# Reshaping a minibinder against FliW

Our target is the flagellar assembly factor FliW from Thermotogales: MLCETKVGEVEVSESKILVFERGIPGFEHLRKFTIVELEQTKPFRWLVSLEDANVALPIVNPWLVRVDYSFDLSEADREELKLESSDEIEVWVVVTIPAGVPSEASVNLFAPIVINKSRNLAKQVLLEGSEYKLRHRISEELERSNEILKRMQKE

We start from this 69-residue minibinder: MFFFLEMFEELLKAEGKSPEEIEKEKKEFLKKLDKLEKEVSKGPKALSKEAREAYKLFSEAFQEWKKLQ

Here is the predicted structure of the unmutated complex.
């Protein structure tokens, strides 16, 4: 199926359609999304709406930025995602890229997008009570992550 | 829109690399990034030596690109 999206026309199979049953904060009326990979924007991906061609969110694998990223899903979040013990999950975080200063890009580690890959159900989860913030500068997180990896290499 | 491959290209041009060298290194960078991404969600202790080197390369490229801005 060919769909018009903010990043252009995309062929989308049923197996690639992600359902956000309550939408995403700020886009509660939009429920169907897919993830588009463009070679020129790797490692970023695009979470694009299939219902509004003006809506796309840049996302990234949070472990590429914060190597020790970790969180637990609440019982309520697991129930909303219909997670079973054998289900595989996929995690992304939204990137904010300030106009004119892309080197100051940040990631939202407080609110990961969590996907139940077995059911293609997704939700932006709020990590209430965590130390994570809405904006973690990518440059600062990469420095921190490399210091962690450097220490582990020295044992 | 921010494009990491354009960032990498800018760095290589600043180092005086030829167009052929740039294309080769971009292709190698993408392969390393794919390998890193497959491993990284398992945590820092699970990373292979190759994945750790790719992480370092990614971080260094970003930091050098920031200096060019």
């Amino acid at each position: 199926m060919l769909c018009e999206t903010k990043v252009g026309e995309v062929e989308v199979s049923e197996s690639k359609i992600l359902v956000f049953e309550r939408g995403i904060p700020g886009f509660e009326h939009l429920r169907k999304f897919t993830i588009v990979e463009l070679e020129q924007t790797k490692p970023f991906r695009w979470l694009v709406s299939l219902e509004d061609a003006n809506v796309a969110l840049p996302i990234v694998n949070p472990w590429l930025v914060r190597v020790d990223y970790s969180f637990d899903l609440s019982e309520a979040d697991r129930e909303e995602l219909k997670l079973e013990s054998s289900d595989e999950i996929e995690v992304w975080v939204v990137v904010t890229i300030p106009a004119g200063v892309p080197s100051e890009a940040s990631v939202n580690l407080f609110a990961p997008i969590v996907i139940n890959k077995s059911r293609n159900l997704a939700k932006q989860v709020l990590l209430e009570g965590s130390e994570y913030k809405l904006r973690h500068r990518i440059s600062e997180e990469l420095e921190r992550s490399n210091e962690i990896l450097k220490r582990m290499q020295k044992e | 829109m921010f494009f990491f491959l354009e960032m990498f290209e800018e760095l290589l041009k600043a180092e005086g690399k030829s167009p052929e060298e740039i294309e080769k290194e971009k292709k190698e960078f993408l392969k390393k990034l794919d390998k890193l991404e497959k491993e990284v969600s398992k945590g820092p202790k699970a990373l292979s030596k190759e994945a750790r080197e790719a992480y370092k390369l990614f971080s260094e490229a970003f930091q050098e690109w920031k200096k060019l801005q």

Let's first walk across the site. The binder's N-terminus lies against a hydrophobic patch that includes target F44, W46, I97 and P102. Its second helix forms salt bridges with target K42 and R45, then passes target W63 and L64. The following loop and third helix run along the FliW helix that carries L142, N146, L149 and M152.

All the structures and binding effects here come from computation, and none has been measured. We compare each mutant with the baseline, meaning the best design so far. Substitutions always refer to the binder.

## F3V and R52M

Together, F3V and R52M are predicted to be deleterious. In the N-terminal loop, valine keeps phenylalanine's contact with target Q40 but loses target T41. In helix 3, methionine settles against target Q153, which arginine only grazed. Either substitution could be responsible, and we keep the starting design.

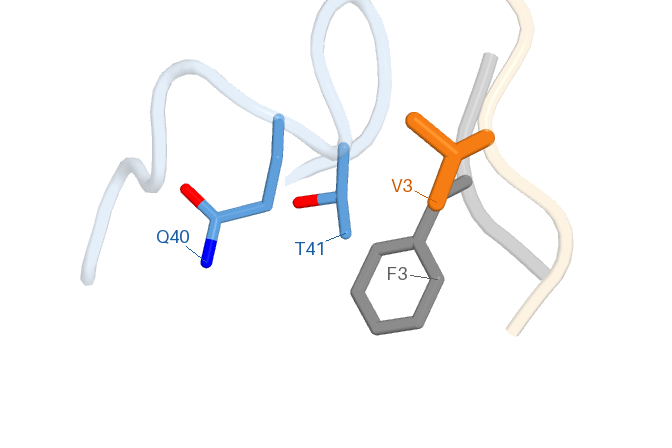
F3V beside target Q40 and T41, with the old side chain in gray, the new one in orange and target residues in blue. Each close-up shows one of several predicted models, with close polar atoms joined by dashes; some don't hold up in repeat predictions, and the text doesn't count them.

## Y55M

Y55M is predicted to be neutral. This helix 3 tyrosine hydrogen-bonds to the backbone of target W63, L64 and V65. Methionine gives up those bonds but stays against target L64, V67 and S145, and its backbone bonds to target N146. The gains may offset the losses, and the baseline stands.

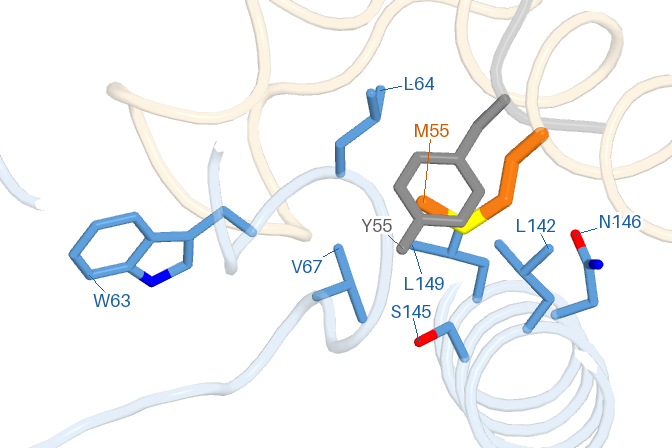
Y55M among target W63, L64, V67, S145 and N146.

## S59F

One turn along helix 3, S59F is also predicted to be neutral. Serine's hydrogen bond to target N146 gives way to a ring lying across target L142, E143 and N146. Covering more surface here brings no apparent net gain, so serine stays.

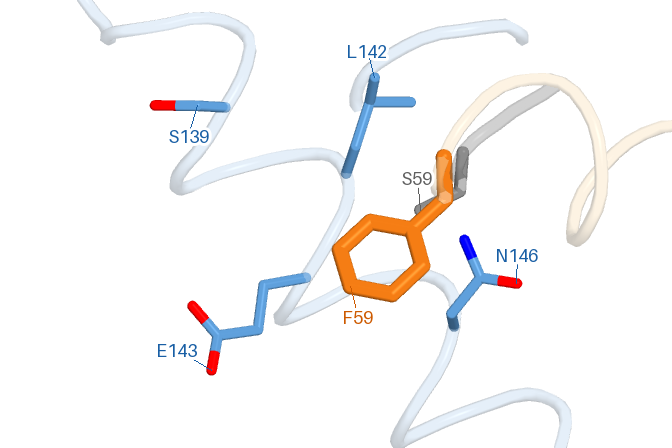
S59F with target S139, L142, E143 and N146.

## S41K and Q63E

For S41K with Q63E, the predicted effect is neutral. Lysine in helix 2 rests on target W63, as serine did. In helix 3, glutamate still hydrogen-bonds to target S139, whose backbone glutamine engaged. Neither new charge finds a salt bridge, and neither is retained.

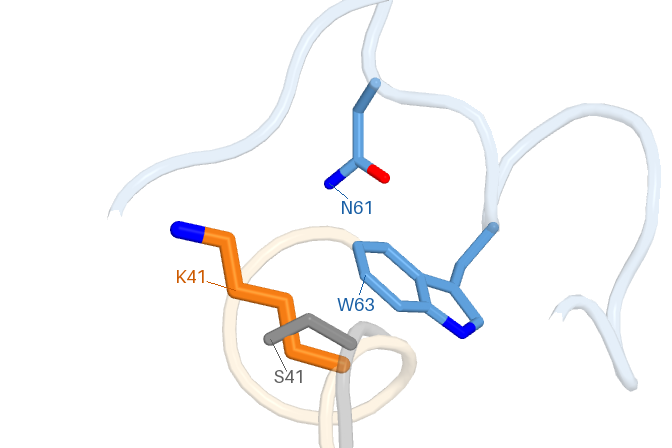
S41K near target N61 and W63.

## F3S

F3S is predicted to be beneficial. Phenylalanine simply leans on target Q40 and T41. Serine keeps the latter contact and hydrogen-bonds to the backbone of target Q40, while binder M1 now reaches target I97. A small polar residue may help this loop seat itself against the target's backbone. This mutant becomes our baseline.

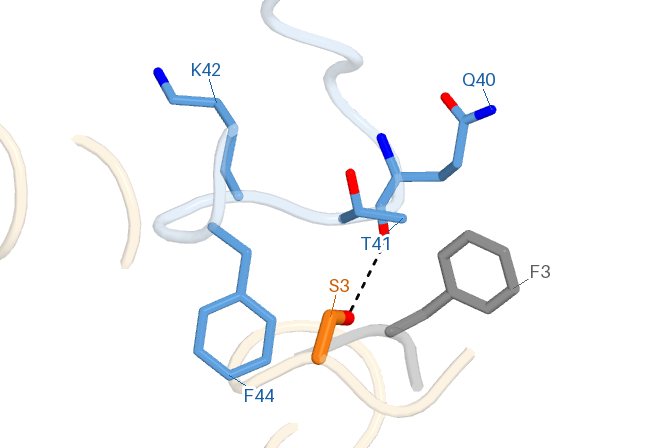
F3S alongside target Q40, T41, K42 and F44.

## S3Y and K56S

Combining S3Y with K56S is predicted to be deleterious. Tyrosine touches target Q40 but loses the backbone hydrogen bond and the contact with target T41. Position 56, in helix 3, only brushes target N146 with either side chain. That makes position 3 the likelier cause, although the pair cannot prove it.

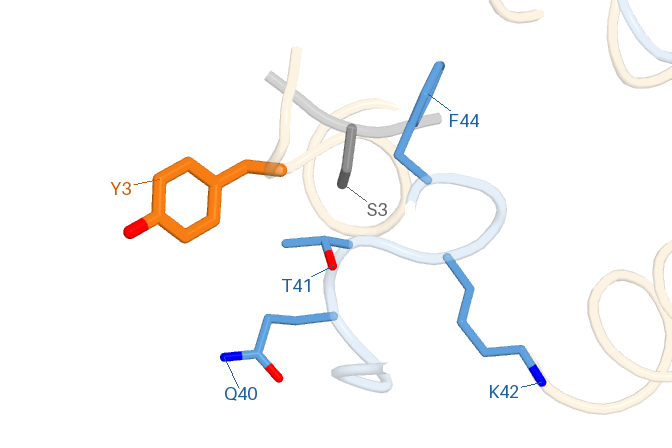
S3Y alongside target Q40, T41, K42 and F44.

## S41D and Y55V

The mutant carrying S41D and Y55V is predicted to be deleterious. Aspartate stays on target W63. Valine keeps hydrophobic contacts with target L64, V67 and L149, but loses target S145 and tyrosine's hydrogen bonds. Methionine is tolerated here, so valine's short, branched shape may be a problem, though the aspartate could also contribute.

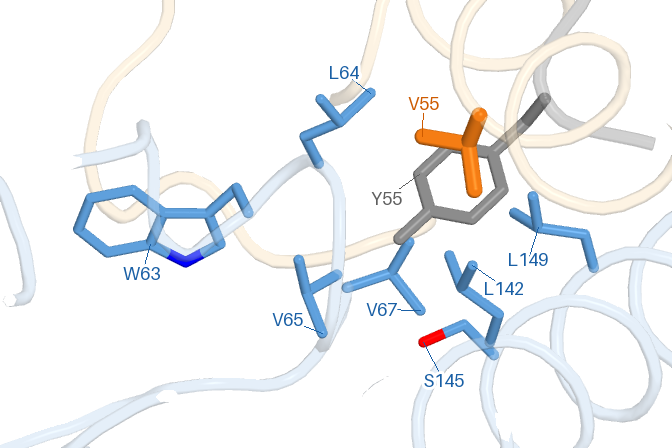
Y55V among target W63, L64, V65, V67, S145 and L149.

## L33K and L47R

L33K and L47R together are predicted to be strongly deleterious. In the baseline, L33 in helix 2 meets target P43, and L47 in the following loop meets target L149. The mutant cannot be placed reliably, so we have no new contacts to read. Putting charges at these nonpolar contacts is a plausible cause.

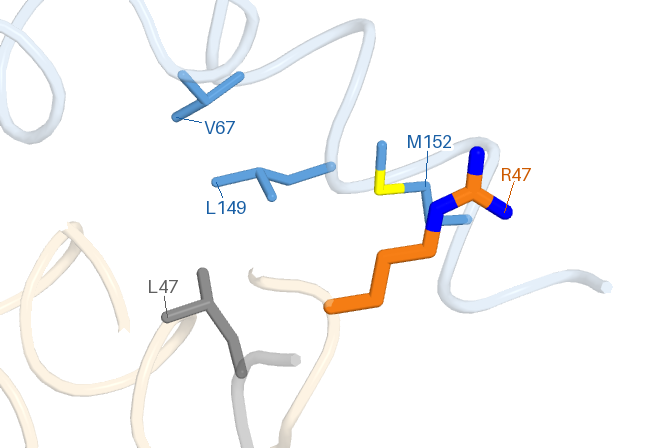
L47R with target V67, L149 and M152.

## L30V, S41P, K56M and S59A

Now take L30V, S41P, K56M and S59A, a combination predicted to be beneficial. In helix 2, valine keeps target K42 while losing target E39, and proline takes serine's place against target W63. Where lysine hardly reached target N146, methionine lies along target N146, L149 and K150. Alanine keeps target L142 and adds target N146.

A more nonpolar face on helix 3 may fit the target helix better, but we cannot credit any one substitution. All four enter the baseline.

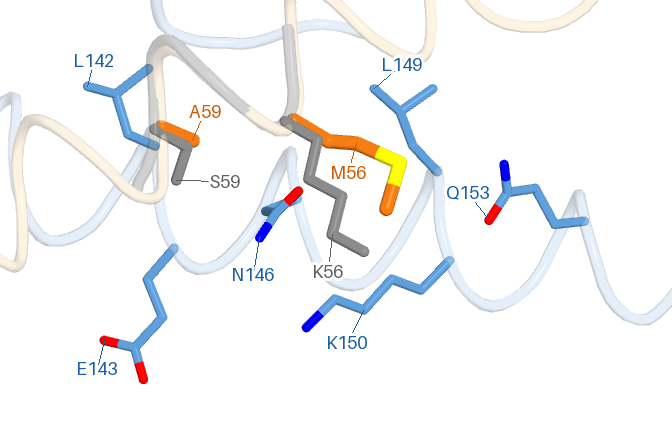
K56M and S59A facing target L142, N146, L149 and K150.

## E37D and F58L

Pairing E37D with F58L is predicted to be beneficial. In helix 2, the shorter aspartate preserves the salt bridge to target R45, adds a hydrogen bond to target N61, and trades target L64 for target P43. From helix 3, leucine keeps target L142 and picks up target L64. The smaller side chains may share this space more comfortably, and we carry both forward.

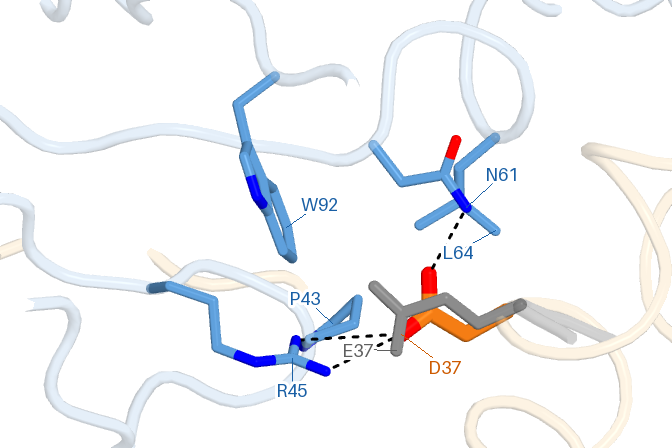
E37D among target P43, R45, N61 and L64.

## M1Q, E9H, L47A and L58Q

With M1Q, E9H, L47A and L58Q, the predicted effect is strongly deleterious. In the baseline, binder M1 nestles among target T41, F44, W46, P58 and I97. Binder L47 meets target L149, and binder L58 spans target L64 and L142. E9, in helix 1, has no lasting partner. The mutant yields no trustworthy binding geometry, perhaps because it strips hydrophobic surface from several places at once.

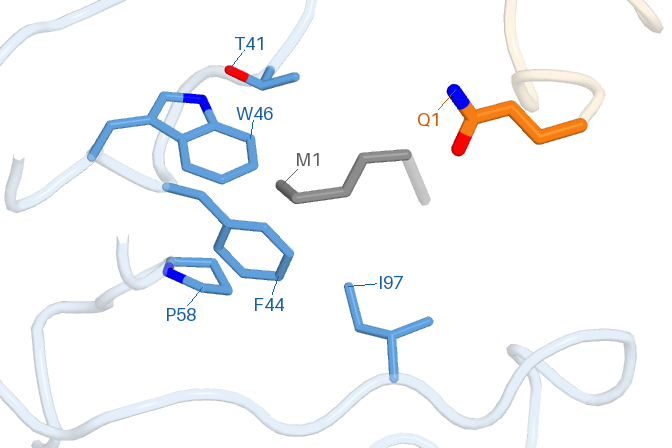
M1Q near target F44, W46, P58 and I97, with the mutant overlaid on the baseline's pose.

## M1V, E9D, L36F and K66E

The set M1V, E9D, L36F and K66E is predicted to be strongly deleterious. Valine retains target T41 and W46 but no longer reaches target F44, P58 or I97. Position 9 still has no stable contact, and position 66 in helix 3 still hydrogen-bonds to target S139. In helix 2, phenylalanine keeps target L64 and adds target W63, which binder P41 loses. An underfilled patch and crowding near that tryptophan are both possible explanations.

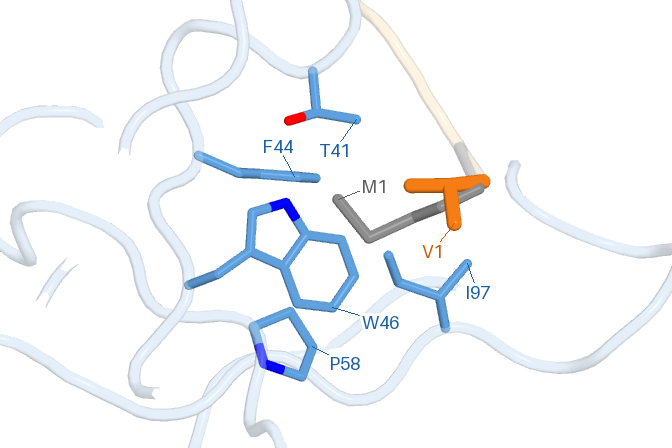
M1V among target T41, F44, W46, P58 and I97.

## L47M and Y55M

L47M plus Y55M is predicted to be deleterious. Position 47 leaves target L149 and only skims target V67. At position 55, methionine retains target L64, V67 and L149, but drops the hydrogen bonds to the target's backbone and its S145. Both positions give something up, so this mutant alone cannot separate them.

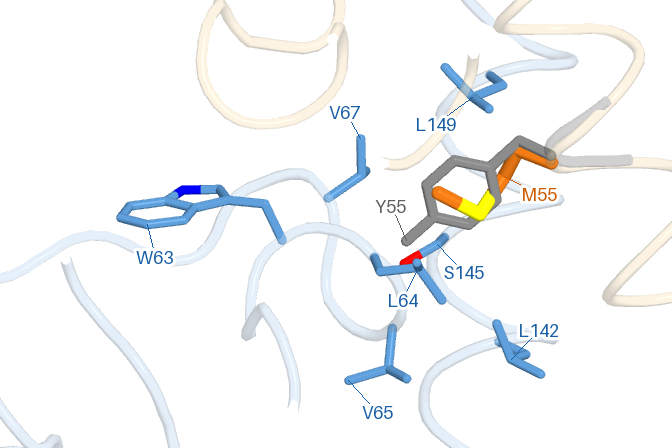
Y55M among target L64, V65, V67, S145 and L149.

## M1Q and F62H

Next come M1Q and F62H, which together are predicted to be deleterious. Glutamine withdraws from the patch that methionine fills, leaving only a glancing contact with target W46. In helix 3, histidine stays against target S139 and L142 but loses target I138, and the neighboring binder Q63 loses its hydrogen bond to the backbone of target S139. Each substitution brings a more polar side chain to a largely hydrophobic surface, so either could account for the result.

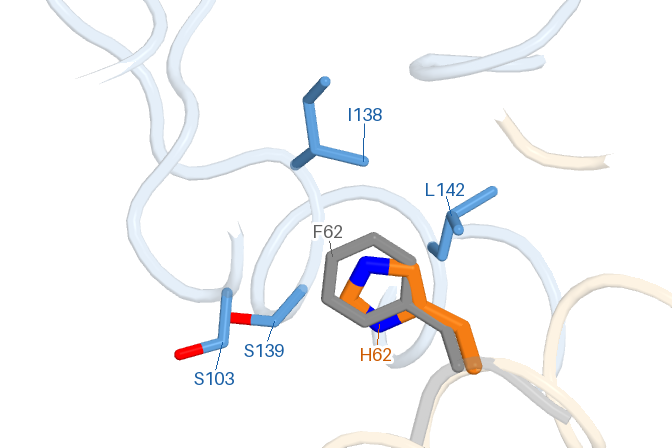
F62H beside target S103, I138, S139 and L142.

## Y55M on the current baseline

By itself, Y55M is predicted to be neutral, and we keep tyrosine. Methionine now touches just target S145 and L149, without the hydrogen bonds, and the contacts do not explain why this is tolerated. The comparison is still useful, because it points to L47M as the liability in the earlier pairing, at least alongside binder M55.

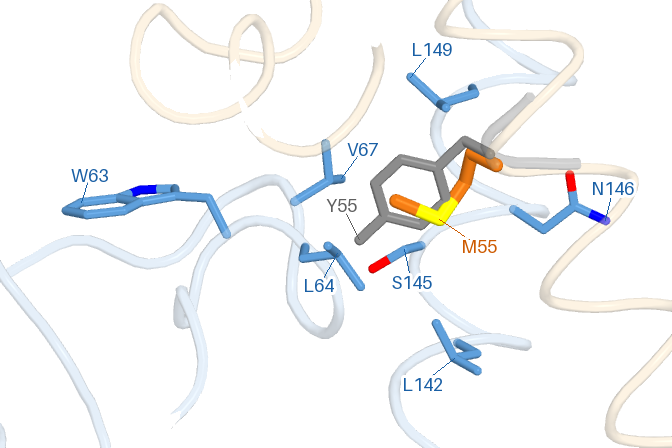
Y55M with target L64, V67, S145, N146 and L149.

## F2K

F2K is predicted to be strongly deleterious. In the N-terminal loop, phenylalanine lies against target F44, I97 and P102. Lysine makes only faint contact with the first and loses the other two. A flexible, charged side chain is probably a poor replacement for a flat ring on this nonpolar surface. Because nothing else is substituted, we can assign the predicted loss to position 2.

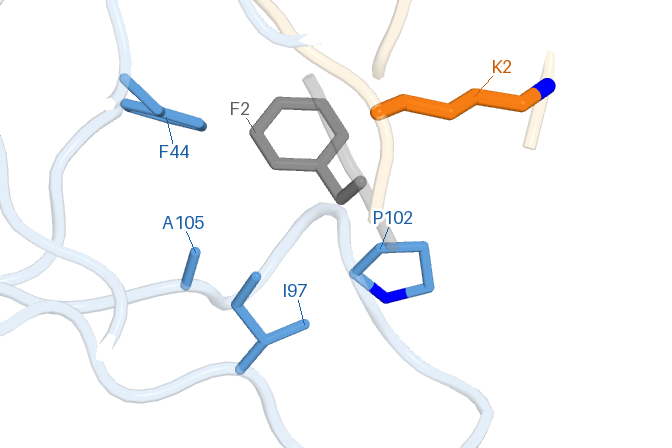
F2K among target F44, I97, P102 and A105.

## P41V and P44N

Replacing two prolines, through P41V and P44N, is predicted to be deleterious. Binder P41 rests on target W63 near the end of helix 2, and binder P44 meets target V67 and M152 from the following loop. Neither replacement holds a lasting contact with the target. Proline restricts the backbone, so the pair may also help shape this turn. Serine, lysine and aspartate at position 41 all reach target W63 when binder P44 is present, which casts some suspicion on P44N without isolating it.

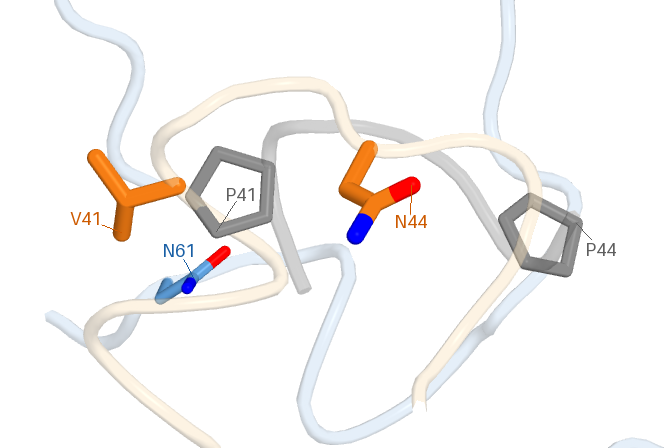
P44N and P41V with target N61, with the baseline binder overlaid on the mutant's pose.

## M1I, L36F, L47F and E60M

For M1I, L36F, L47F and E60M, the predicted effect is strongly deleterious. In the baseline, binder M1 fills the patch around target W46, while binder L36 and L47 meet target L64 and L149, respectively. Binder E60, in helix 3, only brushes target N146. The mutant's placement is too uncertain to give us new contacts. All the incoming side chains are hydrophobic, which suggests that shape matters as well as nonpolar character, though we cannot say at which position.

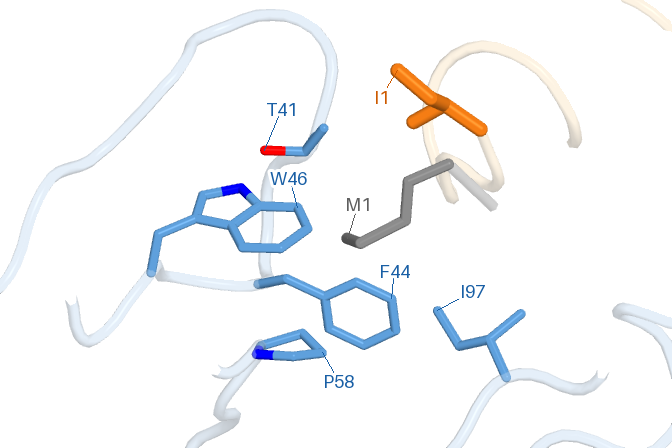
M1I among target T41, F44, W46, P58 and I97.

## The design with F3S, L30V, E37D, S41P, K56M, F58L and S59A

Our best design is the baseline we reach with E37D and F58L: MFSFLEMFEELLKAEGKSPEEIEKEKKEFVKKLDKLDKEVPKGPKALSKEAREAYMLLAEAFQEWKKLQ

It carries seven substitutions and is predicted to be far better than the starting design, with a confidently modelled interface.

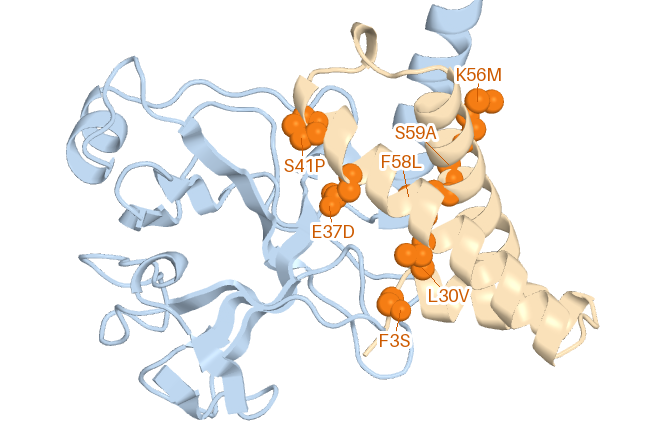
The whole final complex, with the target in pale blue, the binder in pale orange and the side chains that differ from the start as orange spheres.

So what does FliW want from a binder? At the N-terminus, the predictions favor methionine at position 1 and phenylalanine at position 2, covering the patch around target F44, W46 and I97, followed by a small serine that bonds to the backbone of target Q40. Single substitutions support the choices at positions 2 and 3, while the case for methionine rests on combinations.

Along helix 2 and the following loop, they favor acidic residues at positions 34 and 37 facing target K42 and R45, prolines at 41 and 44, and leucine at 47 against target L149. On helix 3, they favor a largely nonpolar face, with binder M56, L58, A59 and F62 following the target from I138 to K150. These preferences come from grouped substitutions or, for position 34, from contacts alone. Position 55 accepts tyrosine or methionine, so its reach may matter more than its hydrogen bonds.

The predictions argue against lysine at position 2 and an aromatic ring at position 3. They also counsel caution with valine at 55, phenylalanine at 36, and polar residues at 33, 58 or 62, although none of these is tested alone. Finally, they favor leaving binder M1 and L47 in place, since every mutant that alters either is predicted to be deleterious, even when the replacement is hydrophobic.